Computed changes in an antibody Fv against a bacterial methyltransferase domain-containing protein

The target is a methyltransferase domain-containing protein from bacteria.

Target sequence: MATLEFGEEGARQVERTYATPDVVAQRAQVLALLAPQAGERVLDIGSGPGYLAESIADAVGPTGAVHGLDPSEAMNALAKARCTSRPWVHIQ

Starting Fv, with each chain numbered sequentially from its first residue: VH: EVQLLESGGGLVQPGGSLRLSCAASGFTFSEHRMSWVRQAPGKGLEWVSTINEDGNYTYDAESVKGRFTISRDNSKNTLYLQMNSLRAEDTAVYYCAKDEEVLISFRARSVFDPWGQGTLVTVSS VL: QSALTQPRSVSGSPGQSVTISCTGTRSDVGNLNYVSWYQQHPGKAPKVIIYDVSKRPSGVPDRFSGSKSGNTASLTISGLQAEDEADYYCSAIIKYGHLFGGGTKVTVL

The two are predicted to dock like this:
Amino acid sequence: MATLEFGEEGARQVERTYATPDVVAQRAQVLALLAPQAGERVLDIGSGPGYLAESIADAVGPTGAVHGLDPSEAMNALAKARCTSRPWVHIQ
Amino acid sequence: EVQLLESGGGLVQPGGSLRLSCAASGFTFSEHRMSWVRQAPGKGLEWVSTINEDGNYTYDAESVKGRFTISRDNSKNTLYLQMNSLRAEDTAVYYCAKDEEVLISFRARSVFDPWGQGTLVTVSS
Amino acid sequence: QSALTQPRSVSGSPGQSVTISCTGTRSDVGNLNYVSWYQQHPGKAPKVIIYDVSKRPSGVPDRFSGSKSGNTASLTISGLQAEDEADYYCSAIIKYGHLFGGGTKVTVL
Repeated sequence: MATLEFGEEGARQVERTYATPDVVAQRAQVLALLAPQAGERVLDIGSGPGYLAESIADAVGPTGAVHGLDPSEAMNALAKARCTSRPWVHIQ
Repeated sequence: EVQLLESGGGLVQPGGSLRLSCAASGFTFSEHRMSWVRQAPGKGLEWVSTINEDGNYTYDAESVKGRFTISRDNSKNTLYLQMNSLRAEDTAVYYCAKDEEVLISFRARSVFDPWGQGTLVTVSS
Repeated sequence: QSALTQPRSVSGSPGQSVTISCTGTRSDVGNLNYVSWYQQHPGKAPKVIIYDVSKRPSGVPDRFSGSKSGNTASLTISGLQAEDEADYYCSAIIKYGHLFGGGTKVTVL
């Protein structure tokens, strides 16, 4: 599958989409099914602007870790900013 | 083969300071979290402190917070524990332990494997 | 006071089975989803013998087994041998730290 490159404006558009009620509800369902536990180290493939990575990071705590992978540098910049207070999150 | 070798233990008076070292070999040191775990004579194991891979995040047991500082030098494959304001209850064998990552169902978590041989710290007047 | 409660000692004759319990007594340990067990012979460093409740590292005999039910994890040593005489500690990970049980001395009669 080809990876789409996002400019700054495109990345902000995707970030806004991730904050819509339907996407928030879908992410909550994914989080409930994933059920991350304290101390787990979790790989988040396609982490985008970092909303799921942030939620996983809070659940696992600093004894765990989250590694977020996304090919978009613009997405990774948003994810790093979102997760900056959680040094156990690693965005690539 | 993974090896961990602690040093720097000894006798110190209450209120004093001591710095422990743990020399690591047999693995890529900078890719692993490292921990100190202690054991008072005749007592059980107590986790002390953990440092992440690049050394930019640490977390400590409440009993040592503010007095002990874990650190690492990845260029020397060495873990440290700076112990200040030592108390009699800090008397223990101090073990260095490697965080071993275990992958289970798209998740990984850590276990302490292996441990060093330990170094004795005695805090006594 | 320990967040993980273990019996102080258990004993068995060679060839028998012994079981060590580890019960979580605090809310932050949850249901002990990722309990590890460590064996320690006198004067030696601890060694992991069970991780993730029931899994054995390479080189650990299959007579060591782990399980859990609710907030209690169990280590069972079947076919007890003299070399199994040691202290055994359960361990759990919480968000901001690591916990050990108080330890159980296994005596081989």

The structures are predicted, and every change in binding described here comes from a computational model that scores those predicted interfaces, not from measurement.

1. The first design makes the changes H:Tyr57Arg/L:Tyr34Lys and is computed to be strongly unfavorable against the starting Fv. H:Tyr57, in CDR-H2, rests on target Pro62 and Pro87, while L:Tyr34, in CDR-L1, lies against target Gln37 and Glu40 and hydrogen-bonds to Glu40. The model finds no reliable placement for the variant, so its new contacts cannot be read. Replacing an aromatic ring with a charged chain probably suits the proline surface poorly. The starting Fv remains the current lead.

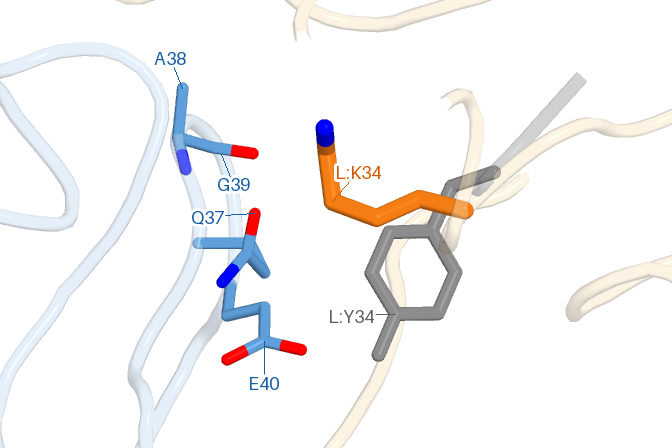
L:Tyr34Lys near target Gln37, Ala38, Gly39 and Glu40, with the old side chain gray, the new one orange and the target blue. Here and below, any dashes link polar atoms that lie close in one sampled model; a bond that most other predictions lack is treated as absent in the text.

2. H:Phe106Leu/L:Ile94Val is computed to be neutral, and the current lead stays. H:Phe106, in CDR-H3, only grazes target Leu43, and leucine touches the same stretch just as lightly. L:Ile94, in CDR-L3, hydrogen-bonds to target Thr63 through its backbone, which valine preserves. H:Arg109 gains a salt bridge with target Glu40. Both changes swap one hydrophobic side chain for another, which may be why so little happens.

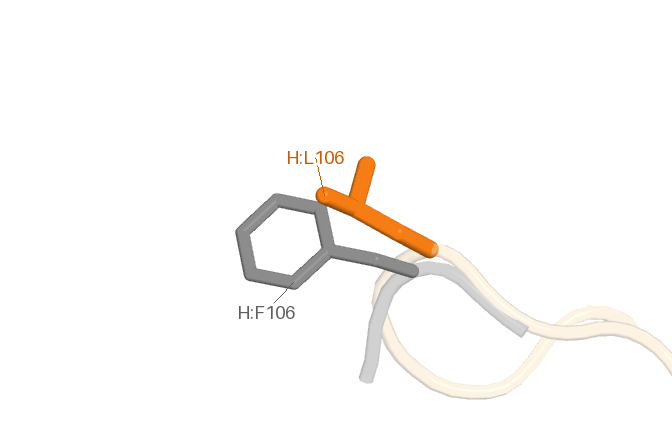
H:Phe106Leu in close-up, with no target residue close enough to be drawn.

3. L:Ile94Gly, a single change in CDR-L3, is computed to be favorable and becomes the current lead. The backbone hydrogen bond from position 94 to target Thr63 survives, as it needs no side chain. Elsewhere, H:Tyr57 exchanges its packing against target Pro62 for a hydrogen bond to that residue's backbone, and H:Phe106 pairs backbone to backbone with target Leu43. H:Arg33 loses its bonds to the backbone of target Pro62 and Gly64. Removing the bulky side chain may let the neighboring loops settle differently.

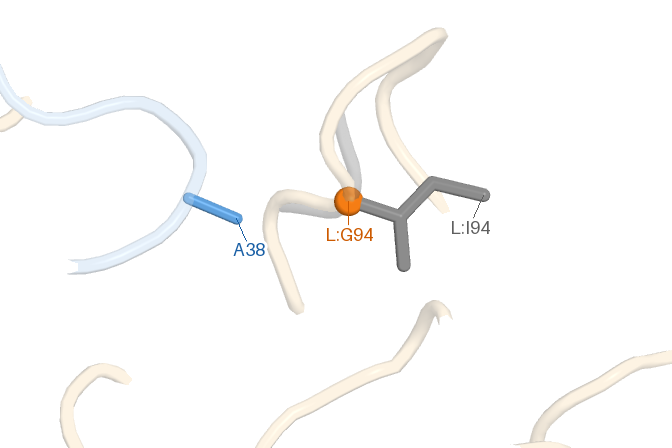
L:Ile94Gly beside target Ala38.

4. The next design, H:Tyr59Leu, is computed to be unfavorable, so the glycine variant remains the current lead. H:Tyr59, in CDR-H2, lies against target Thr63; leucine reaches both Thr63 and Pro62. The loss therefore does not come from fewer contacts. Leucine lacks the aromatic ring and hydroxyl of tyrosine, and one of these may matter here, though the contacts do not show which.

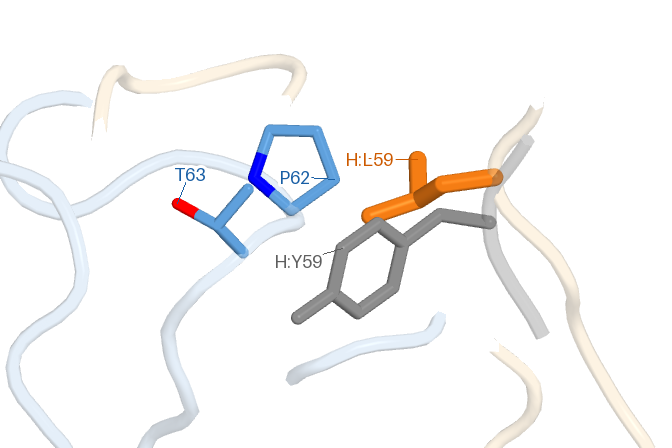
H:Tyr59Leu with target Pro62 and Thr63.

5. H:Tyr57Phe/H:Ala108Glu is computed to be strongly unfavorable, and the current lead is kept. In the lead, H:Tyr57 hydrogen-bonds to the backbone of target Pro62 and packs against target Pro87 and Trp88, while H:Ala108, in CDR-H3, pairs backbone to backbone with target Arg41. The variant has no dependable predicted placement. Phenylalanine cannot make the tyrosine's hydroxyl bond, but the two changes come together and neither can be singled out.

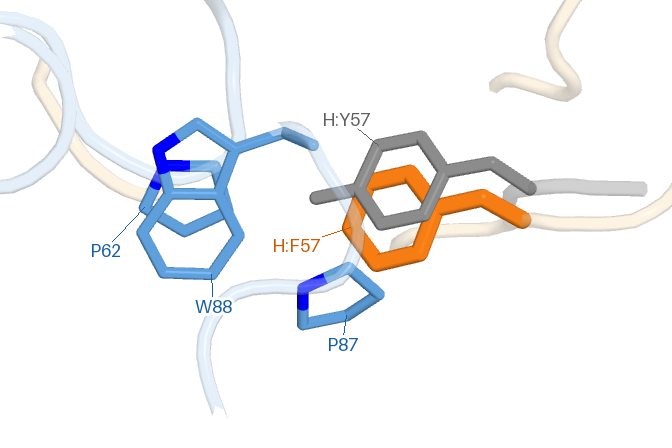
H:Tyr57Phe with target Pro62, Pro87 and Trp88.

6. With H:Glu53Tyr/H:Tyr57Phe/H:Tyr59Gln/L:Gly94Leu, the computed result is again strongly unfavorable; the current lead does not change. Three of these positions lie in CDR-H2, where H:Glu53 forms a salt bridge with target Arg41, H:Tyr57 contacts target Pro62, Pro87 and Trp88, and H:Tyr59 covers target Thr63. The variant's pose is too uncertain to interpret. Loss of the negative charge facing Arg41 is one plausible contributor among four changes.

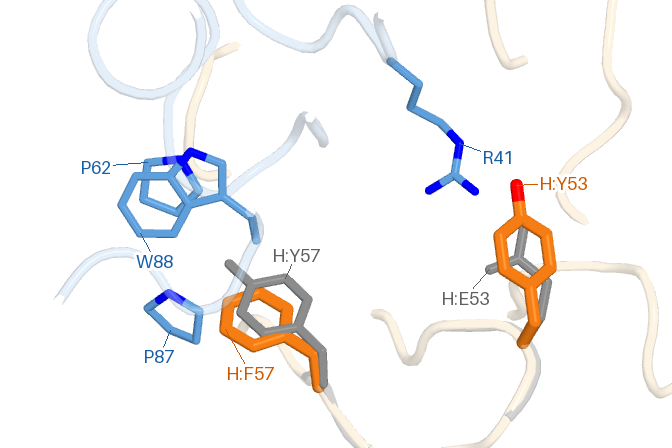
H:Tyr57Phe and H:Glu53Tyr, laid onto the earlier design's pose, near target Arg41, Pro62, Pro87 and Trp88.

7. H:Arg33Asp/H:Glu53Gln/H:Phe106Thr/L:Ile93Val is computed to be neutral and is not carried forward. H:Glu53 gives up its salt bridge with target Arg41, and glutamine finds no steady partner. H:Asp33, in CDR-H1, now makes a salt bridge with Arg41 where arginine had presented a like charge, and H:Asp99 makes another. H:Thr106 keeps its backbone pairing with target Leu43 but loses contact with Ile45. The new acidic contacts may offset the lost one.

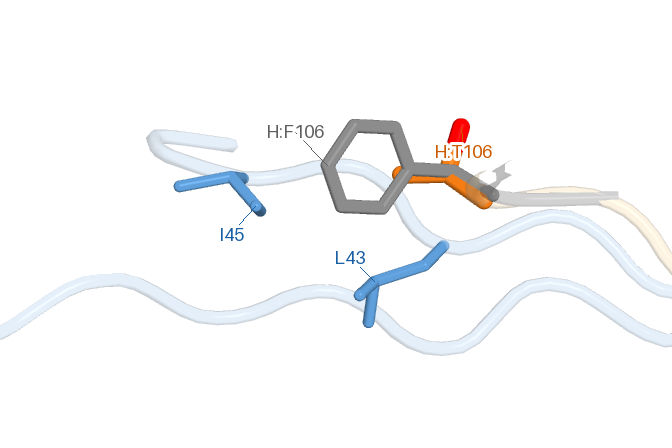
H:Phe106Thr with target Leu43 and Ile45.

8. The design H:Glu53Trp/H:Tyr59Gln/L:Lys95Thr/L:Gly97Tyr is computed to be strongly unfavorable, leaving the current lead in place. L:Lys95, in CDR-L3, is a busy residue: its side chain hydrogen-bonds to the backbone of target Asp58 and lies along Ala38, Ala59 and Gly61, while its backbone pairs with Thr63. The variant cannot be placed with confidence. Threonine is shorter and uncharged, so it probably cannot reach as lysine does, but the other changes may contribute equally.

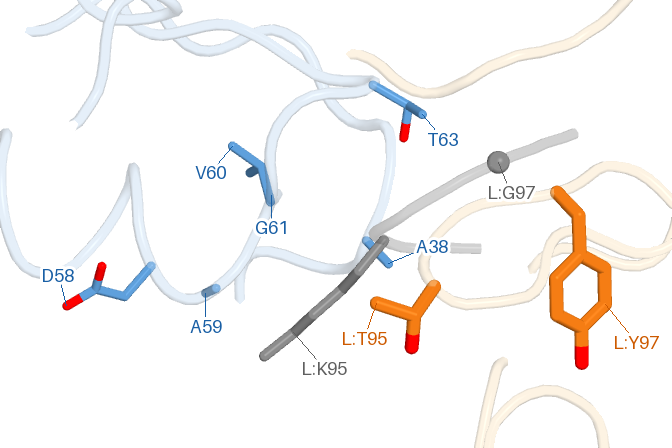
L:Lys95Thr and L:Gly97Tyr near target Ala38, Asp58, Ala59, Val60, Gly61 and Thr63.

9. H:Glu53Pro/L:Gly94Thr is computed to be strongly unfavorable, and the current lead stands. Here the contacts can be read. L:Thr94 retains the backbone hydrogen bond to target Thr63, whereas H:Pro53 has no steady contact and the salt bridge with target Arg41 disappears. Proline carries no charge to pair with Arg41, a likely part of the loss, although threonine at L:94 may also contribute.

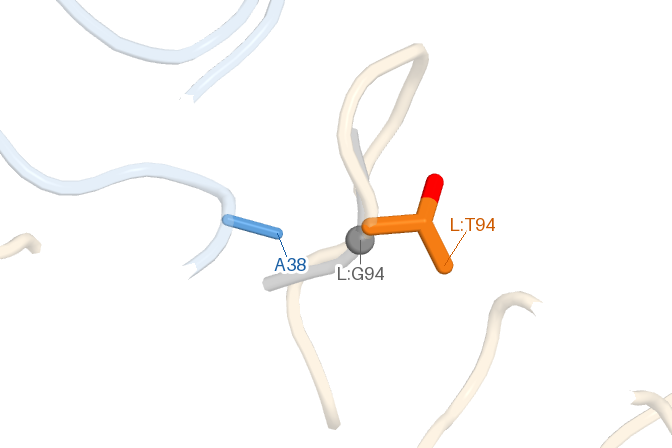
L:Gly94Thr beside target Ala38.

10. H:Tyr57Arg/H:Tyr59Arg/H:Glu101Thr/L:Gly94Leu is also computed to be strongly unfavorable; the current lead holds. The changes replace two CDR-H2 tyrosines that cover target Pro62, Thr63, Pro87 and Trp88, and remove H:Glu101, a CDR-H3 partner of target Arg41. No trustworthy pose emerges. Adding two positive charges while removing a negative one probably works against a site containing Arg41, but the effects cannot be separated.

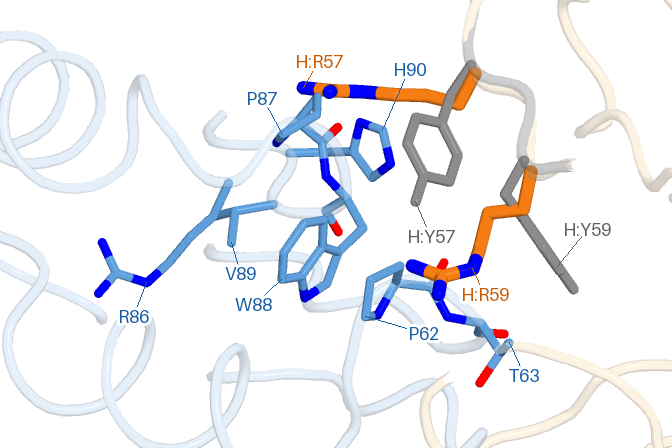
H:Tyr57Arg and H:Tyr59Arg, laid onto the earlier design's pose, near target Pro62, Thr63, Arg86, Pro87, Trp88, Val89 and His90.

11. H:Tyr57Phe/H:Glu101Trp/H:Ser105Gly/H:Ala108Glu is computed to be favorable and becomes the current lead. H:Phe57 loses the hydroxyl bond but packs against target Pro62, Pro87 and Trp88. H:Trp101 trades a salt bridge for packing against target Arg41 and Gly64, while H:Glu108 keeps its backbone pairing with Arg41 and adds a salt bridge. Position 105 has no steady contact before or after. The acid facing Arg41 has in effect moved from 101 to 108, which may let tryptophan add surface without giving up the charge pair.

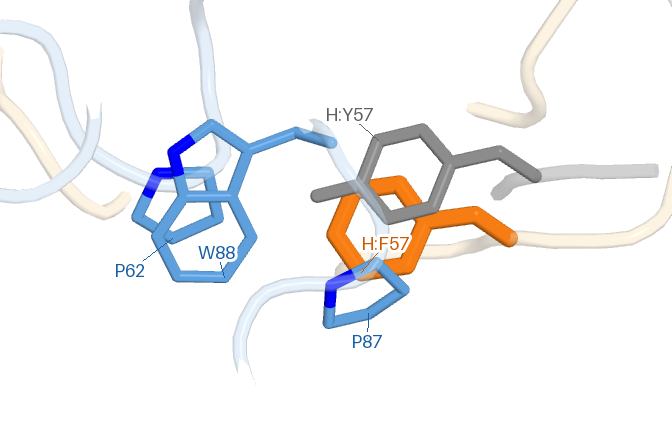
H:Tyr57Phe with target Pro62, Pro87 and Trp88.

12. L:Tyr96His, a single change in CDR-L3, is computed to be strongly unfavorable, so the current lead is retained. L:Tyr96 lies against target Pro62; histidine makes no steady contact, and the whole pose shifts. L:Tyr34 also loses its hydrogen bonds to the backbone of target Ala38 and Gly39. Histidine's smaller, more polar ring is probably a poorer match for proline.

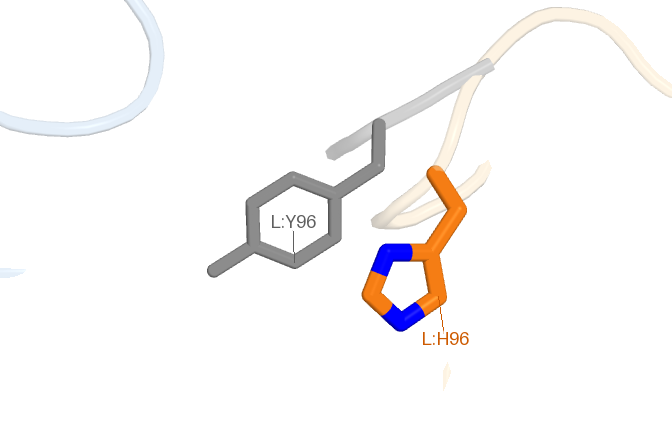
L:Tyr96His, with the old binder laid onto the new pose and no target residue close enough to be drawn.

13. H:Tyr59Arg/L:Gly97Gln is computed to be strongly unfavorable and is not carried forward. H:Tyr59 now covers both target Pro62 and Thr63, whereas L:Gly97 merely brushes Thr63. The variant's placement is unreliable. Arginine offers a charge in place of an aromatic ring, a likely drawback beside proline, though glutamine's added bulk cannot be excluded.

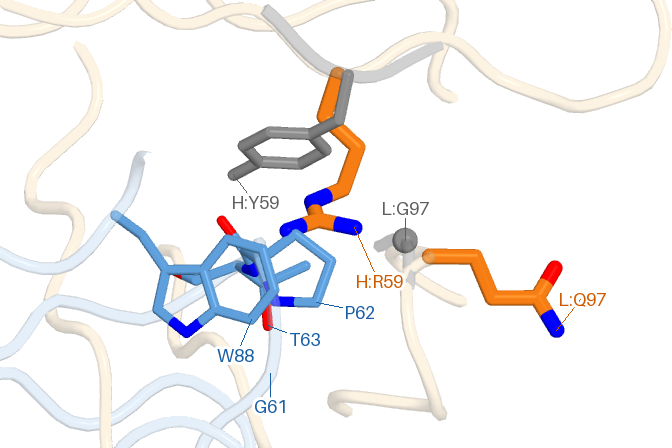
H:Tyr59Arg and L:Gly97Gln, laid onto the earlier design's pose, near target Gly61, Pro62, Thr63 and Trp88.

14. For H:Arg33Tyr/H:Tyr59Ser the computed result is strongly unfavorable, and the current lead is unchanged. H:Arg33 hydrogen-bonds to the backbone of target Thr63, and H:Tyr59 packs beside it on Pro62 and Thr63. The model offers no firm pose for the pair. Serine is far smaller than tyrosine and would probably leave this surface less covered; the part played by H:Arg33 remains unresolved.

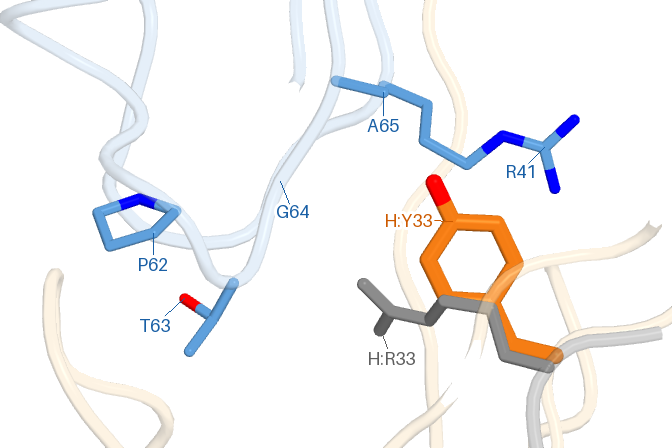
H:Arg33Tyr near target Arg41, Pro62, Thr63, Gly64 and Ala65.

15. H:Arg33Pro/H:Phe57Ile/L:Tyr34Leu/L:Tyr96Trp is computed to be strongly unfavorable; the current lead survives. The replaced residues include H:Phe57, on target Pro62, Pro87 and Trp88, and L:Tyr34, bonded to the backbone of target Ala38 and Gly39. The variant's contacts cannot be read reliably. Proline and leucine lack the polar side-chain groups they replace, a plausible but unisolated cause.

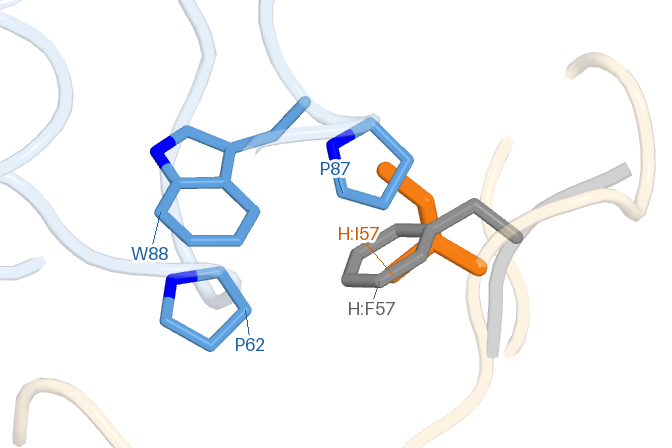
H:Phe57Ile with target Pro62, Pro87 and Trp88.

16. H:Asn56Ser/H:Arg109Ile is computed to be favorable and becomes the current lead. Position 56 has no steady contact in either version. H:Arg109, in CDR-H3, gives up a salt bridge with target Glu40, and isoleucine only skims Gly39 and Glu40. L:Tyr34 switches its hydrogen bonding from the backbone of Ala38 and Gly39 to Glu40. Because H:Arg107 still pairs with Glu40, the second arginine may be dispensable.

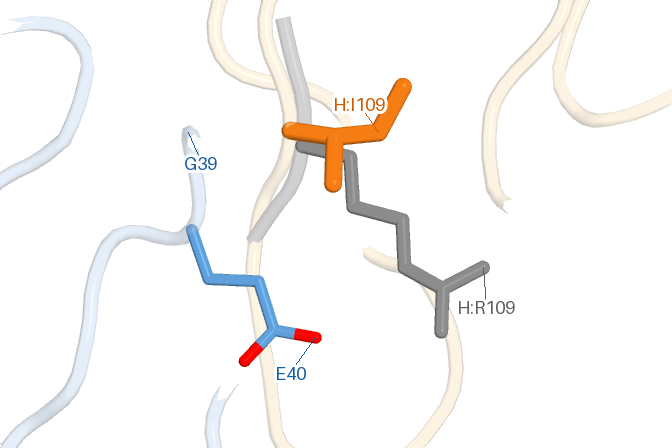
H:Arg109Ile with target Gly39 and Glu40.

17. H:Ile104Val/L:Gly97Glu is computed to be neutral, and the current lead remains. Position 104 has no steady contact, and L:Glu97 touches target Thr63 as lightly as glycine does. L:Ile93 and L:Lys95 gain packing against target Gly39 and Ala59 respectively. Both changes lie at the margin of the interface, which fits the small effect.

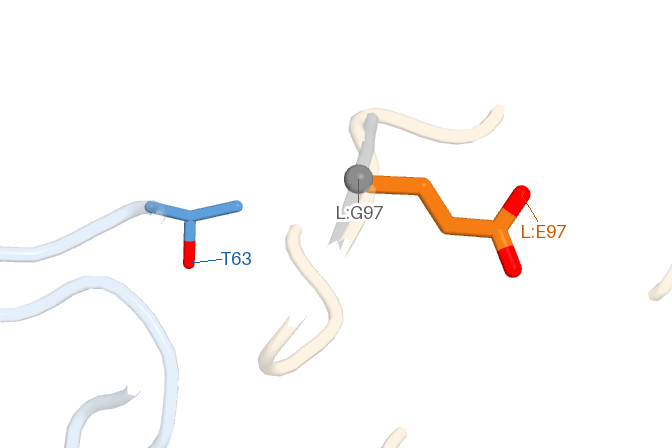
L:Gly97Glu near target Thr63.

18. H:Asn52His/H:Ile109Arg/L:Ile93Val/L:Gly97Asn is computed to be strongly unfavorable, so the current lead is kept. Yet contacts are gained: H:His52 packs against target Trp88, H:Arg109 regains its salt bridge with Glu40, and H:Arg33 bonds to the backbone of Gly64. The listed contacts do not explain the result, and no one change can be blamed.

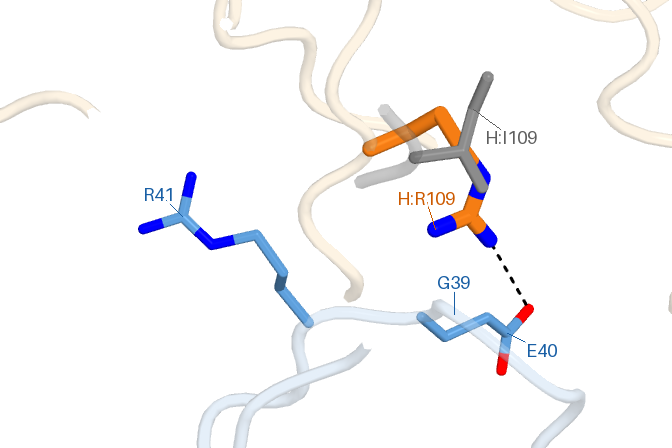
H:Ile109Arg near target Gly39, Glu40 and Arg41.

The overall best is the design set by H:Asn56Ser/H:Arg109Ile, which also carries L:Ile94Gly and H:Tyr57Phe/H:Glu101Trp/H:Ser105Gly/H:Ala108Glu. It is computed to be strongly favorable against the starting Fv.

Final design: VH: EVQLLESGGGLVQPGGSLRLSCAASGFTFSEHRMSWVRQAPGKGLEWVSTINEDGSFTYDAESVKGRFTISRDNSKNTLYLQMNSLRAEDTAVYYCAKDEWVLIGFREISVFDPWGQGTLVTVSS VL: QSALTQPRSVSGSPGQSVTISCTGTRSDVGNLNYVSWYQQHPGKAPKVIIYDVSKRPSGVPDRFSGSKSGNTASLTISGLQAEDEADYYCSAIGKYGHLFGGGTKVTVL

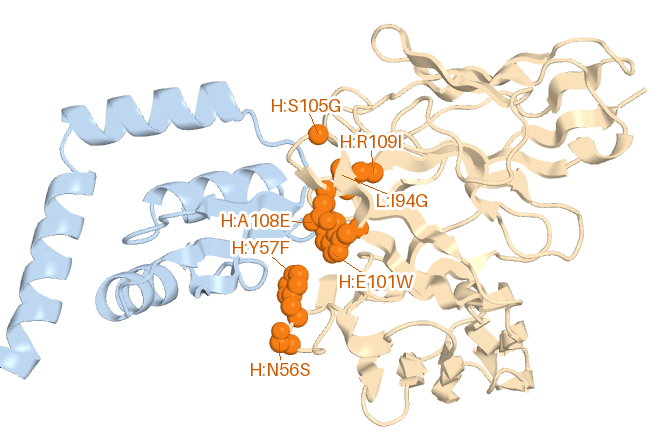
The whole final complex, with the target pale blue, the binder pale orange and the side chains that differ from the start shown as orange spheres.

The predictions favor a binder that meets target Arg41 with acid, here H:Glu53 and H:Glu108, with H:Trp101 packed alongside. They favor aromatic side chains over target Pro62, Thr63, Pro87 and Trp88: phenylalanine at H:57 in the final setting, and tyrosine at H:59 and L:96. Single changes support both tyrosines directly. At L:94 they favor glycine over isoleucine, with the backbone bond to Thr63 intact. L:Lys95, reaching Asp58, and H:Arg107, paired with Glu40, are best kept on the strength of their contacts, though neither is tested alone. Arginine at H:57 or H:59 is best avoided, as it appears only in strongly unfavorable designs, always with other changes. A further arginine at H:109 seems unnecessary. Context matters too: H:Tyr57Phe/H:Ala108Glu is unfavorable in one setting, yet both changes belong to a favorable design once H:Glu101Trp and H:Ser105Gly join them.